Editing a minibinder against the transcriptional regulator YhcF

The target is YhcF, a GntR-family DNA-binding transcriptional regulator from Actinomycetes.

Target sequence: MLIRIDQTAAEPLYEQVASSVRRAIAVGEAAPGERLPVARDLAASLDLNVHTVLRGYQLLRDEGLIELRRGRGAVVTADASGRGRLQEALRDLVAEARRIGMGATELTALVTKEMH

Starting minibinder: SAIKEFIRLMRRLLAAARRGSMRGVKRNLRRLDRFAKRARKREPKETMDSLKILFKFAVGQLVDAMEKSGLDTPKNLREVMRDAEKVLKVLRQ

All structures and binding outcomes here are predictions, with no experimental measurements behind them.

1. Against the target, the form with F57->H and V63->E is predicted to perform far worse than the starting design, which remains the current lead. Binder F57, on helix 3, sits among target I3, I5, S20, V21, L42 and L46, while binder V63 rests against target L2. The edited binder cannot be placed reliably, so its contacts are unknown. Both edits bring polar groups to largely nonpolar surfaces, a plausible cause.

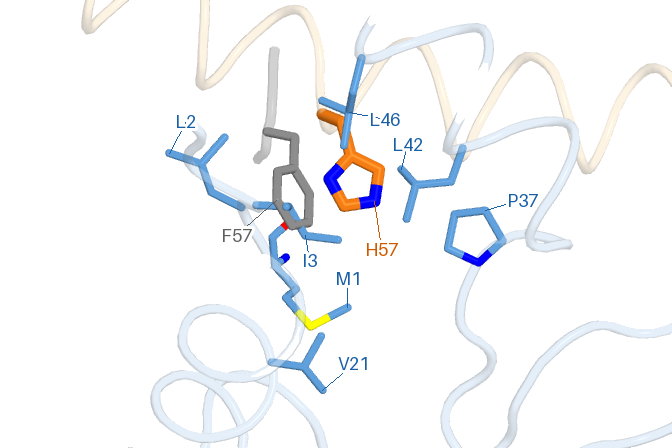
F57->H near target I3, V21, L42 and L46, with the old side chain gray, the new one orange and target residues blue. In every panel, a dashed line is a polar contact in that particular model; some don't hold up in repeat predictions, and the text doesn't count them.

2. Engagement of the target by the I53->R, L54->I and Q61->V design is predicted to wane sharply. In the current lead, binder I53 and L54 together cover target L36, P37 and L42, and binder Q61 hydrogen-bonds to the backbone of target S45. No dependable complex emerges. A charge on that nonpolar patch may be costly, though the effects of the edits cannot be separated.

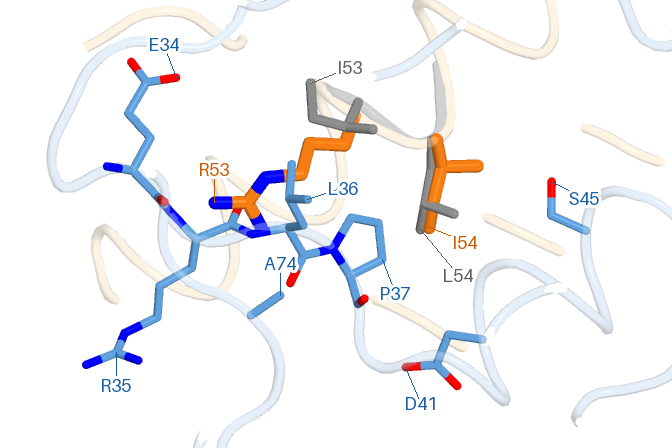
I53->R and L54->I, overlaid on the earlier design's pose, near target R35, L36 and P37.

3. The pair K10 from M10->K and A63 from V63->A seems to help predicted binding greatly, and this design becomes the current lead. On helix 1, binder K10 keeps methionine's contact with target S45 and adds a hydrogen bond to its backbone. Binder A63 only grazes target L2 and R4, where valine lay against L2. The new hydrogen bond is an appealing explanation, but either edit could supply the gain.

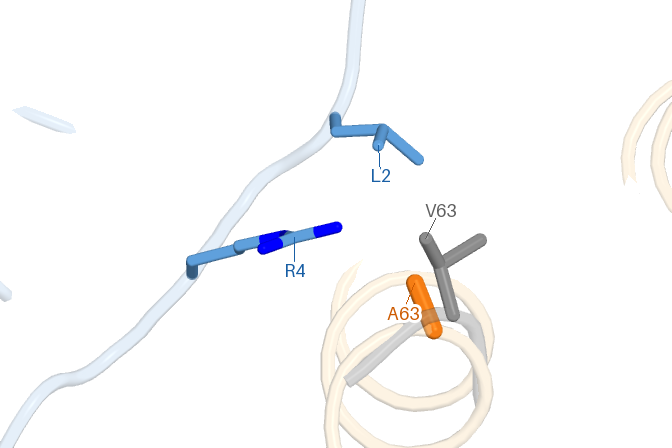
V63->A beside target L2 and R4.

4. The bottom line on F6->Y, D49->E and M81->L is much poorer predicted binding. Binder position 6 merely brushes target S45 either way. Binder D49 contacts target E34 and R35 and bonds to the R35 backbone, whereas E49 here scarcely reaches R35. Binder L81 loses methionine's hold on target L2, and binder K10 stops packing against target S45. The loosening is widespread, so no single edit can be blamed.

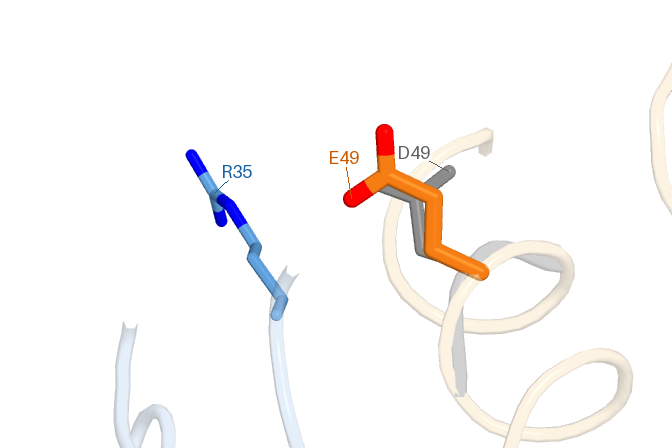
D49->E near target R35, with the old binder overlaid on the new pose.

5. The binder with K10->A and K56->E is predicted to underperform the current lead by a wide margin. No trustworthy pose is found. Alanine cannot offer lysine's side-chain hydrogen bond to target S45. Binder K56 forms a salt bridge with target E29, and glutamate there would probably turn attraction into repulsion.

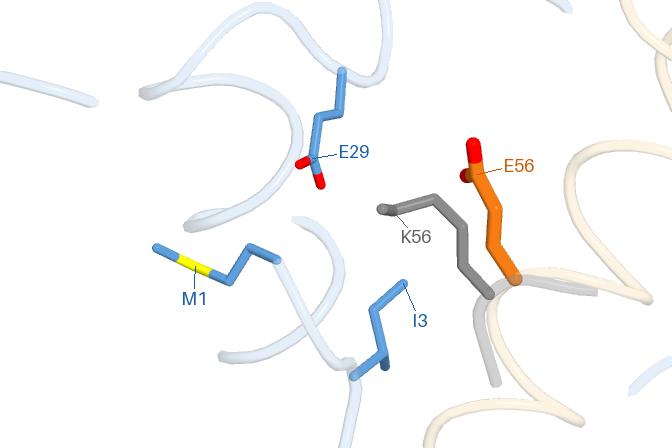
K56->E beside target M1, I3 and E29.

6. The F6->W, L54->F and F57->L design is expected to bind far less tightly than the current lead. Its placement is uncertain. Binder L54 and F57 both lean on target L42 in the current lead, so enlarging one and shrinking the other may spoil a shared fit, even though both stay hydrophobic. Tryptophan also adds bulk where binder F6 only skims target S45.

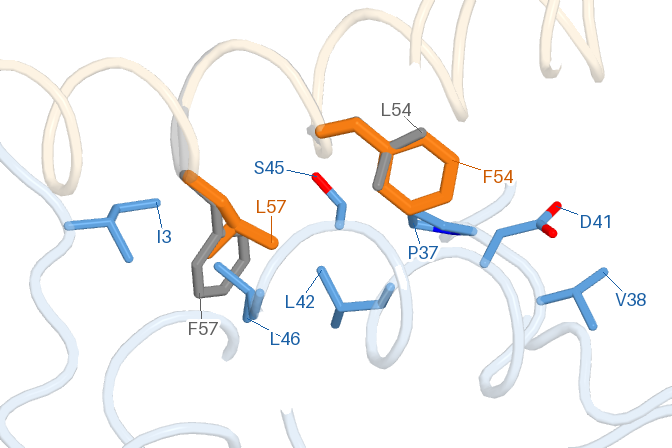
F57->L and L54->F, overlaid on the earlier design's pose, near target I3, P37, L42 and L46.

7. Against the target, the form with I7->N, S50->M and F57->S is computed to perform far worse than the current lead. Before editing, binder I7 touches target S45 and binder S50 touches target P37; afterward, no reliable arrangement appears. Serine would likely leave the hydrophobic site of binder F57 unfilled, while methionine may crowd the proline.

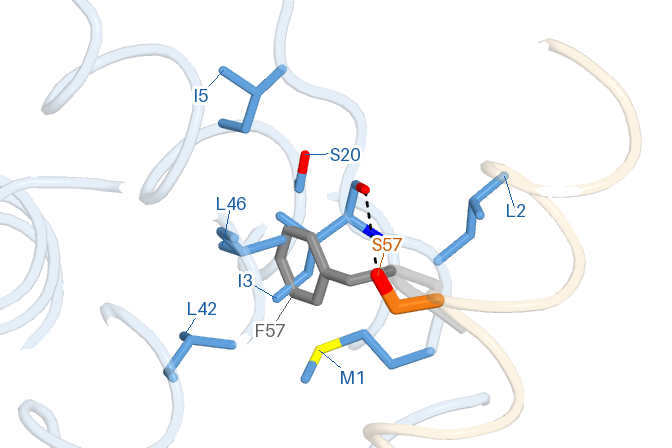
F57->S among target I3, I5, S20, L42 and L46.

8. With E46->L, D49->F and Q61->D, predicted engagement of the target falls steeply. In the current lead, the acidic binder residues E46 and D49 lie against target R35, and binder Q61 meets target S45 and L46. The new contacts are unresolved. Stripping acids from around an arginine and placing a charge beside a leucine could both contribute.

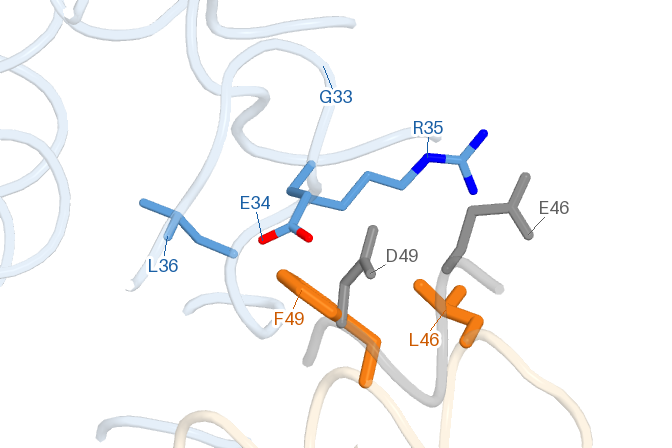
D49->F and E46->L near target G33, E34, R35 and L36.

9. The set I7->P, R11->N and I53->L seems to hurt predicted binding badly. No convincing pose results. Proline may distort helix 1 where it meets target S45, and asparagine may be too short to keep binder R11's bond to the backbone of target A44. Leucine also changes the shape presented to target L36 and P37.

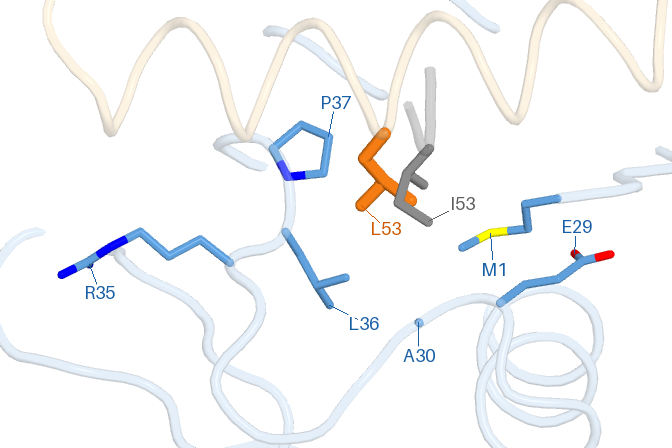
I53->L near target A30, L36 and P37.

10. For S50->N and F57->L, the bottom line is far poorer modelled binding. The binder again lacks a dependable placement. Leucine is greasy but may not span the target surface from I3 to L46 as the phenyl ring does. The larger asparagine beside target P37 could also be responsible.

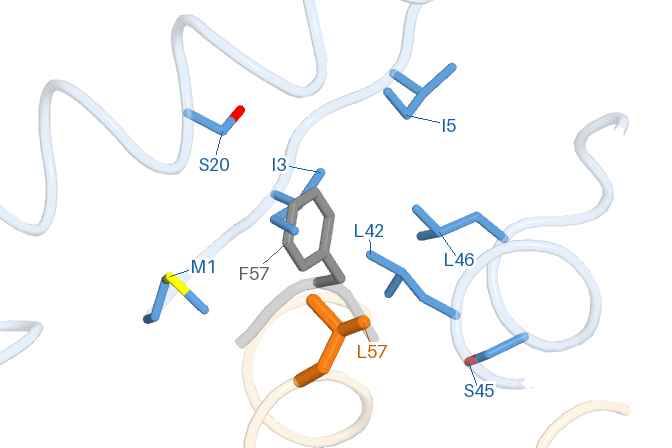
F57->L among target I3, I5, S20, L42 and L46.

11. The binder with E46->F and I53->R is predicted to fall far short of the current lead. The edits remove an acid beside target R35 and put a positive charge near target L36 and P37, and no clear complex forms. As in design 2, the result suggests that binder position 53 prefers a nonpolar side chain, though arginine is never tested alone.

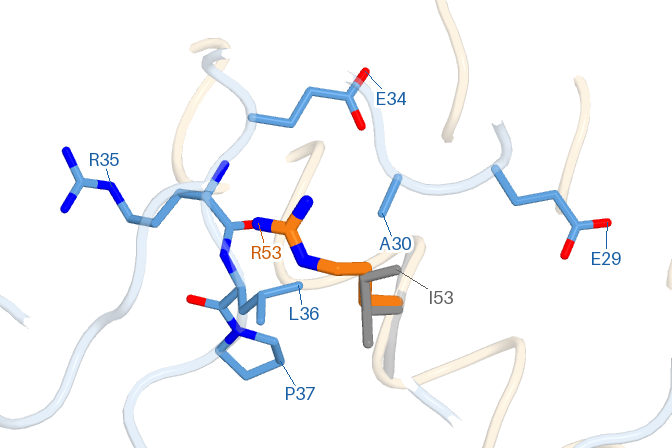
I53->R, overlaid on the earlier design's pose, near target A30, R35, L36 and P37.

12. The K10->N, R11->W and K52->W design should, by prediction, bind much less tightly than the current lead. Binder W11 keeps the backbone bond to target A44 and meets target S45 and D47, while binder I7 gains target D41. However, binder N10 loses target S45, and binder K56 stops packing against target E29. Binder W52 simply rests on target E29, giving up lysine's bond to that backbone and its salt bridge with target E34. The added packing apparently cannot replace these polar links.

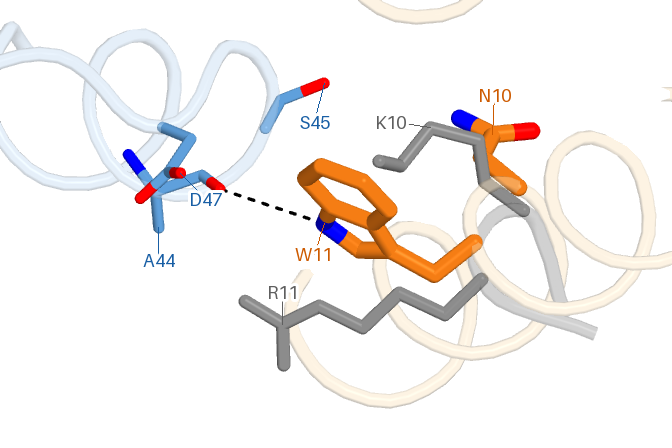
R11->W and K10->N beside target A44, S45 and D47.

13. Against the target, the form with D49->R, I53->F and F57->V is predicted to do far worse than the current lead. Binder V57 reaches only target I3, and binder R49 sits near the like-charged target R35. Binder F53 retains target L36 and P37 and adds M1, but binder K52 loses its links to target E29 and E34. Despite some gains on helix 1, an underfilled hydrophobic site and charge repulsion probably dominate.

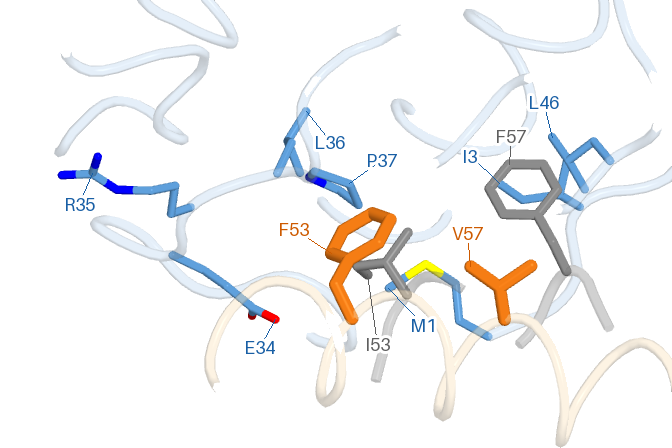
F57->V and I53->F near target M1, I3, L36, P37 and L46.

14. Modelled engagement by the I3->T, L54->F and E67->S design weakens greatly. In the current lead, binder I3 touches target D41, binder L54 fits against target P37 and L42, and binder E67 pairs with target R4. The edited complex is too uncertain to read. Serine cannot keep that salt bridge, and phenylalanine may be too bulky here, as in design 6.

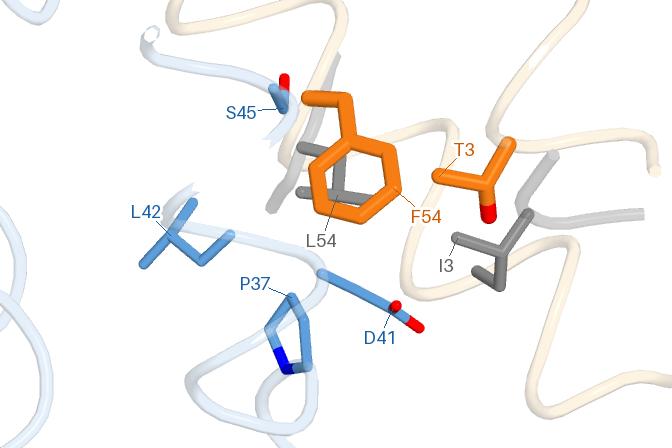
L54->F and I3->T near target P37, D41, L42 and S45.

15. Together, D33->R, D49->E and K56->L seem to help predicted binding, and this design becomes the current lead. Binder position 33, on helix 2, has no lasting target contact either way. Binder E49 keeps the backbone bond to target R35, unlike in design 4, and stays near the like-charged target E34. Binder L56 still lies against target I3 and E29, without the salt bridge. Binder I53 gains target A30, while binder Q61 loses its bond to target S45. Leucine may suit the nonpolar target I3, but these mixed changes do not clearly explain the gain.

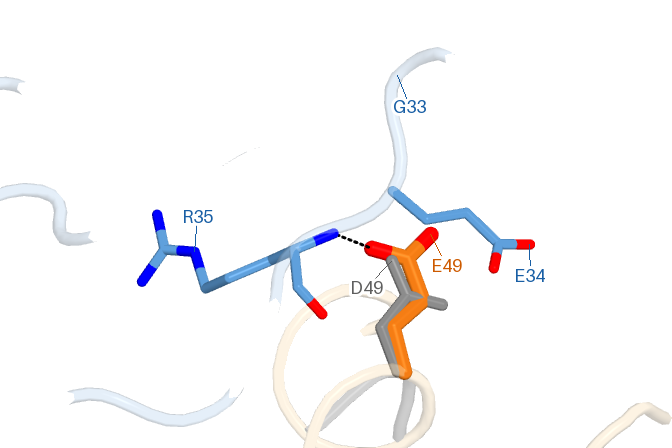
D49->E beside target G33, E34 and R35.

16. The bottom line on K52->G and I53->V is poorer predicted binding than the current lead. Binder G52 loses the backbone bond to target E29 and the salt bridge with target E34, and glycine also tends to destabilize helices. Binder V53 keeps target L36 and P37 but no longer reaches A30. Either truncation could account for the decline.

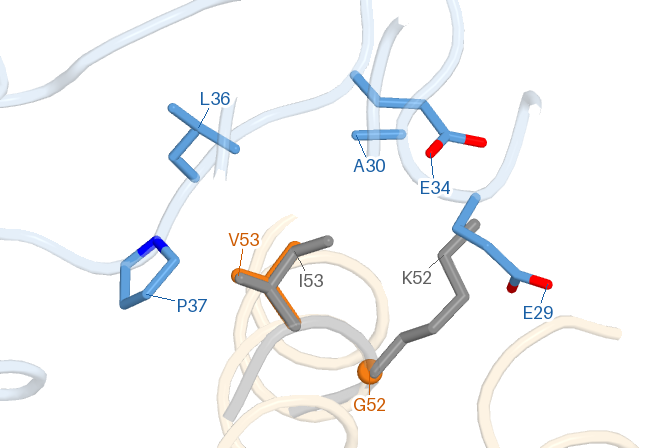
I53->V and K52->G near target E29, A30, E34, L36 and P37.

The best overall is design 15, which carries M10->K, D33->R, D49->E, K56->L and V63->A. It is predicted to bind far better than the starting design, with a confidently modelled interface.

Final sequence: SAIKEFIRLKRRLLAAARRGSMRGVKRNLRRLRRFAKRARKREPKETMESLKILFLFAVGQLADAMEKSGLDTPKNLREVMRDAEKVLKVLRQ

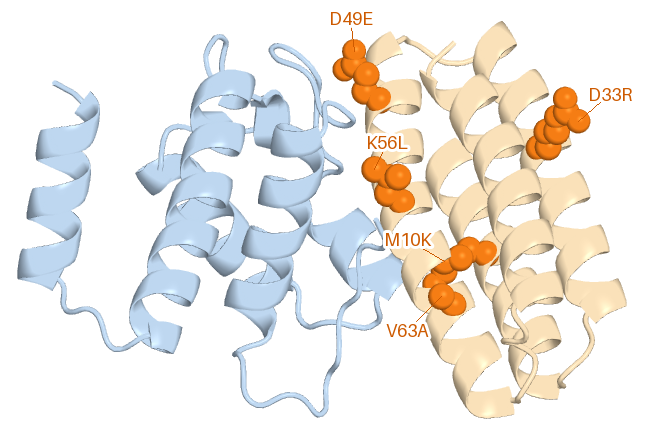
The whole final complex, with the target pale blue, the binder pale orange and side chains that differ from the start as orange spheres.

For this target, the predictions favor a hydrophobic core on binder helix 3: phenylalanine at 57 for the site around target I3, V21, L42 and L46, with isoleucine at 53 and leucine at 54 around target P37. Leucine is accommodated at binder position 56, and alanine at 63.

Around that core, they favor long polar side chains. Binder K10 and R11 reach the target backbone at S45 and A44, binder K52 links target E29 and E34, and acids at binder positions 46 and 49 sit by target R35. Salt bridges join binder D64 and E67 to target R4, binder R11 to target D47, and binder R92 to target E29.

The predictions disfavor shrinking binder F57, adding charge or bulk at 53, reshaping 54, putting an acid at 56, and removing the lysines at 10 and 52. Because every design combines edits, these preferences for individual positions remain inferences.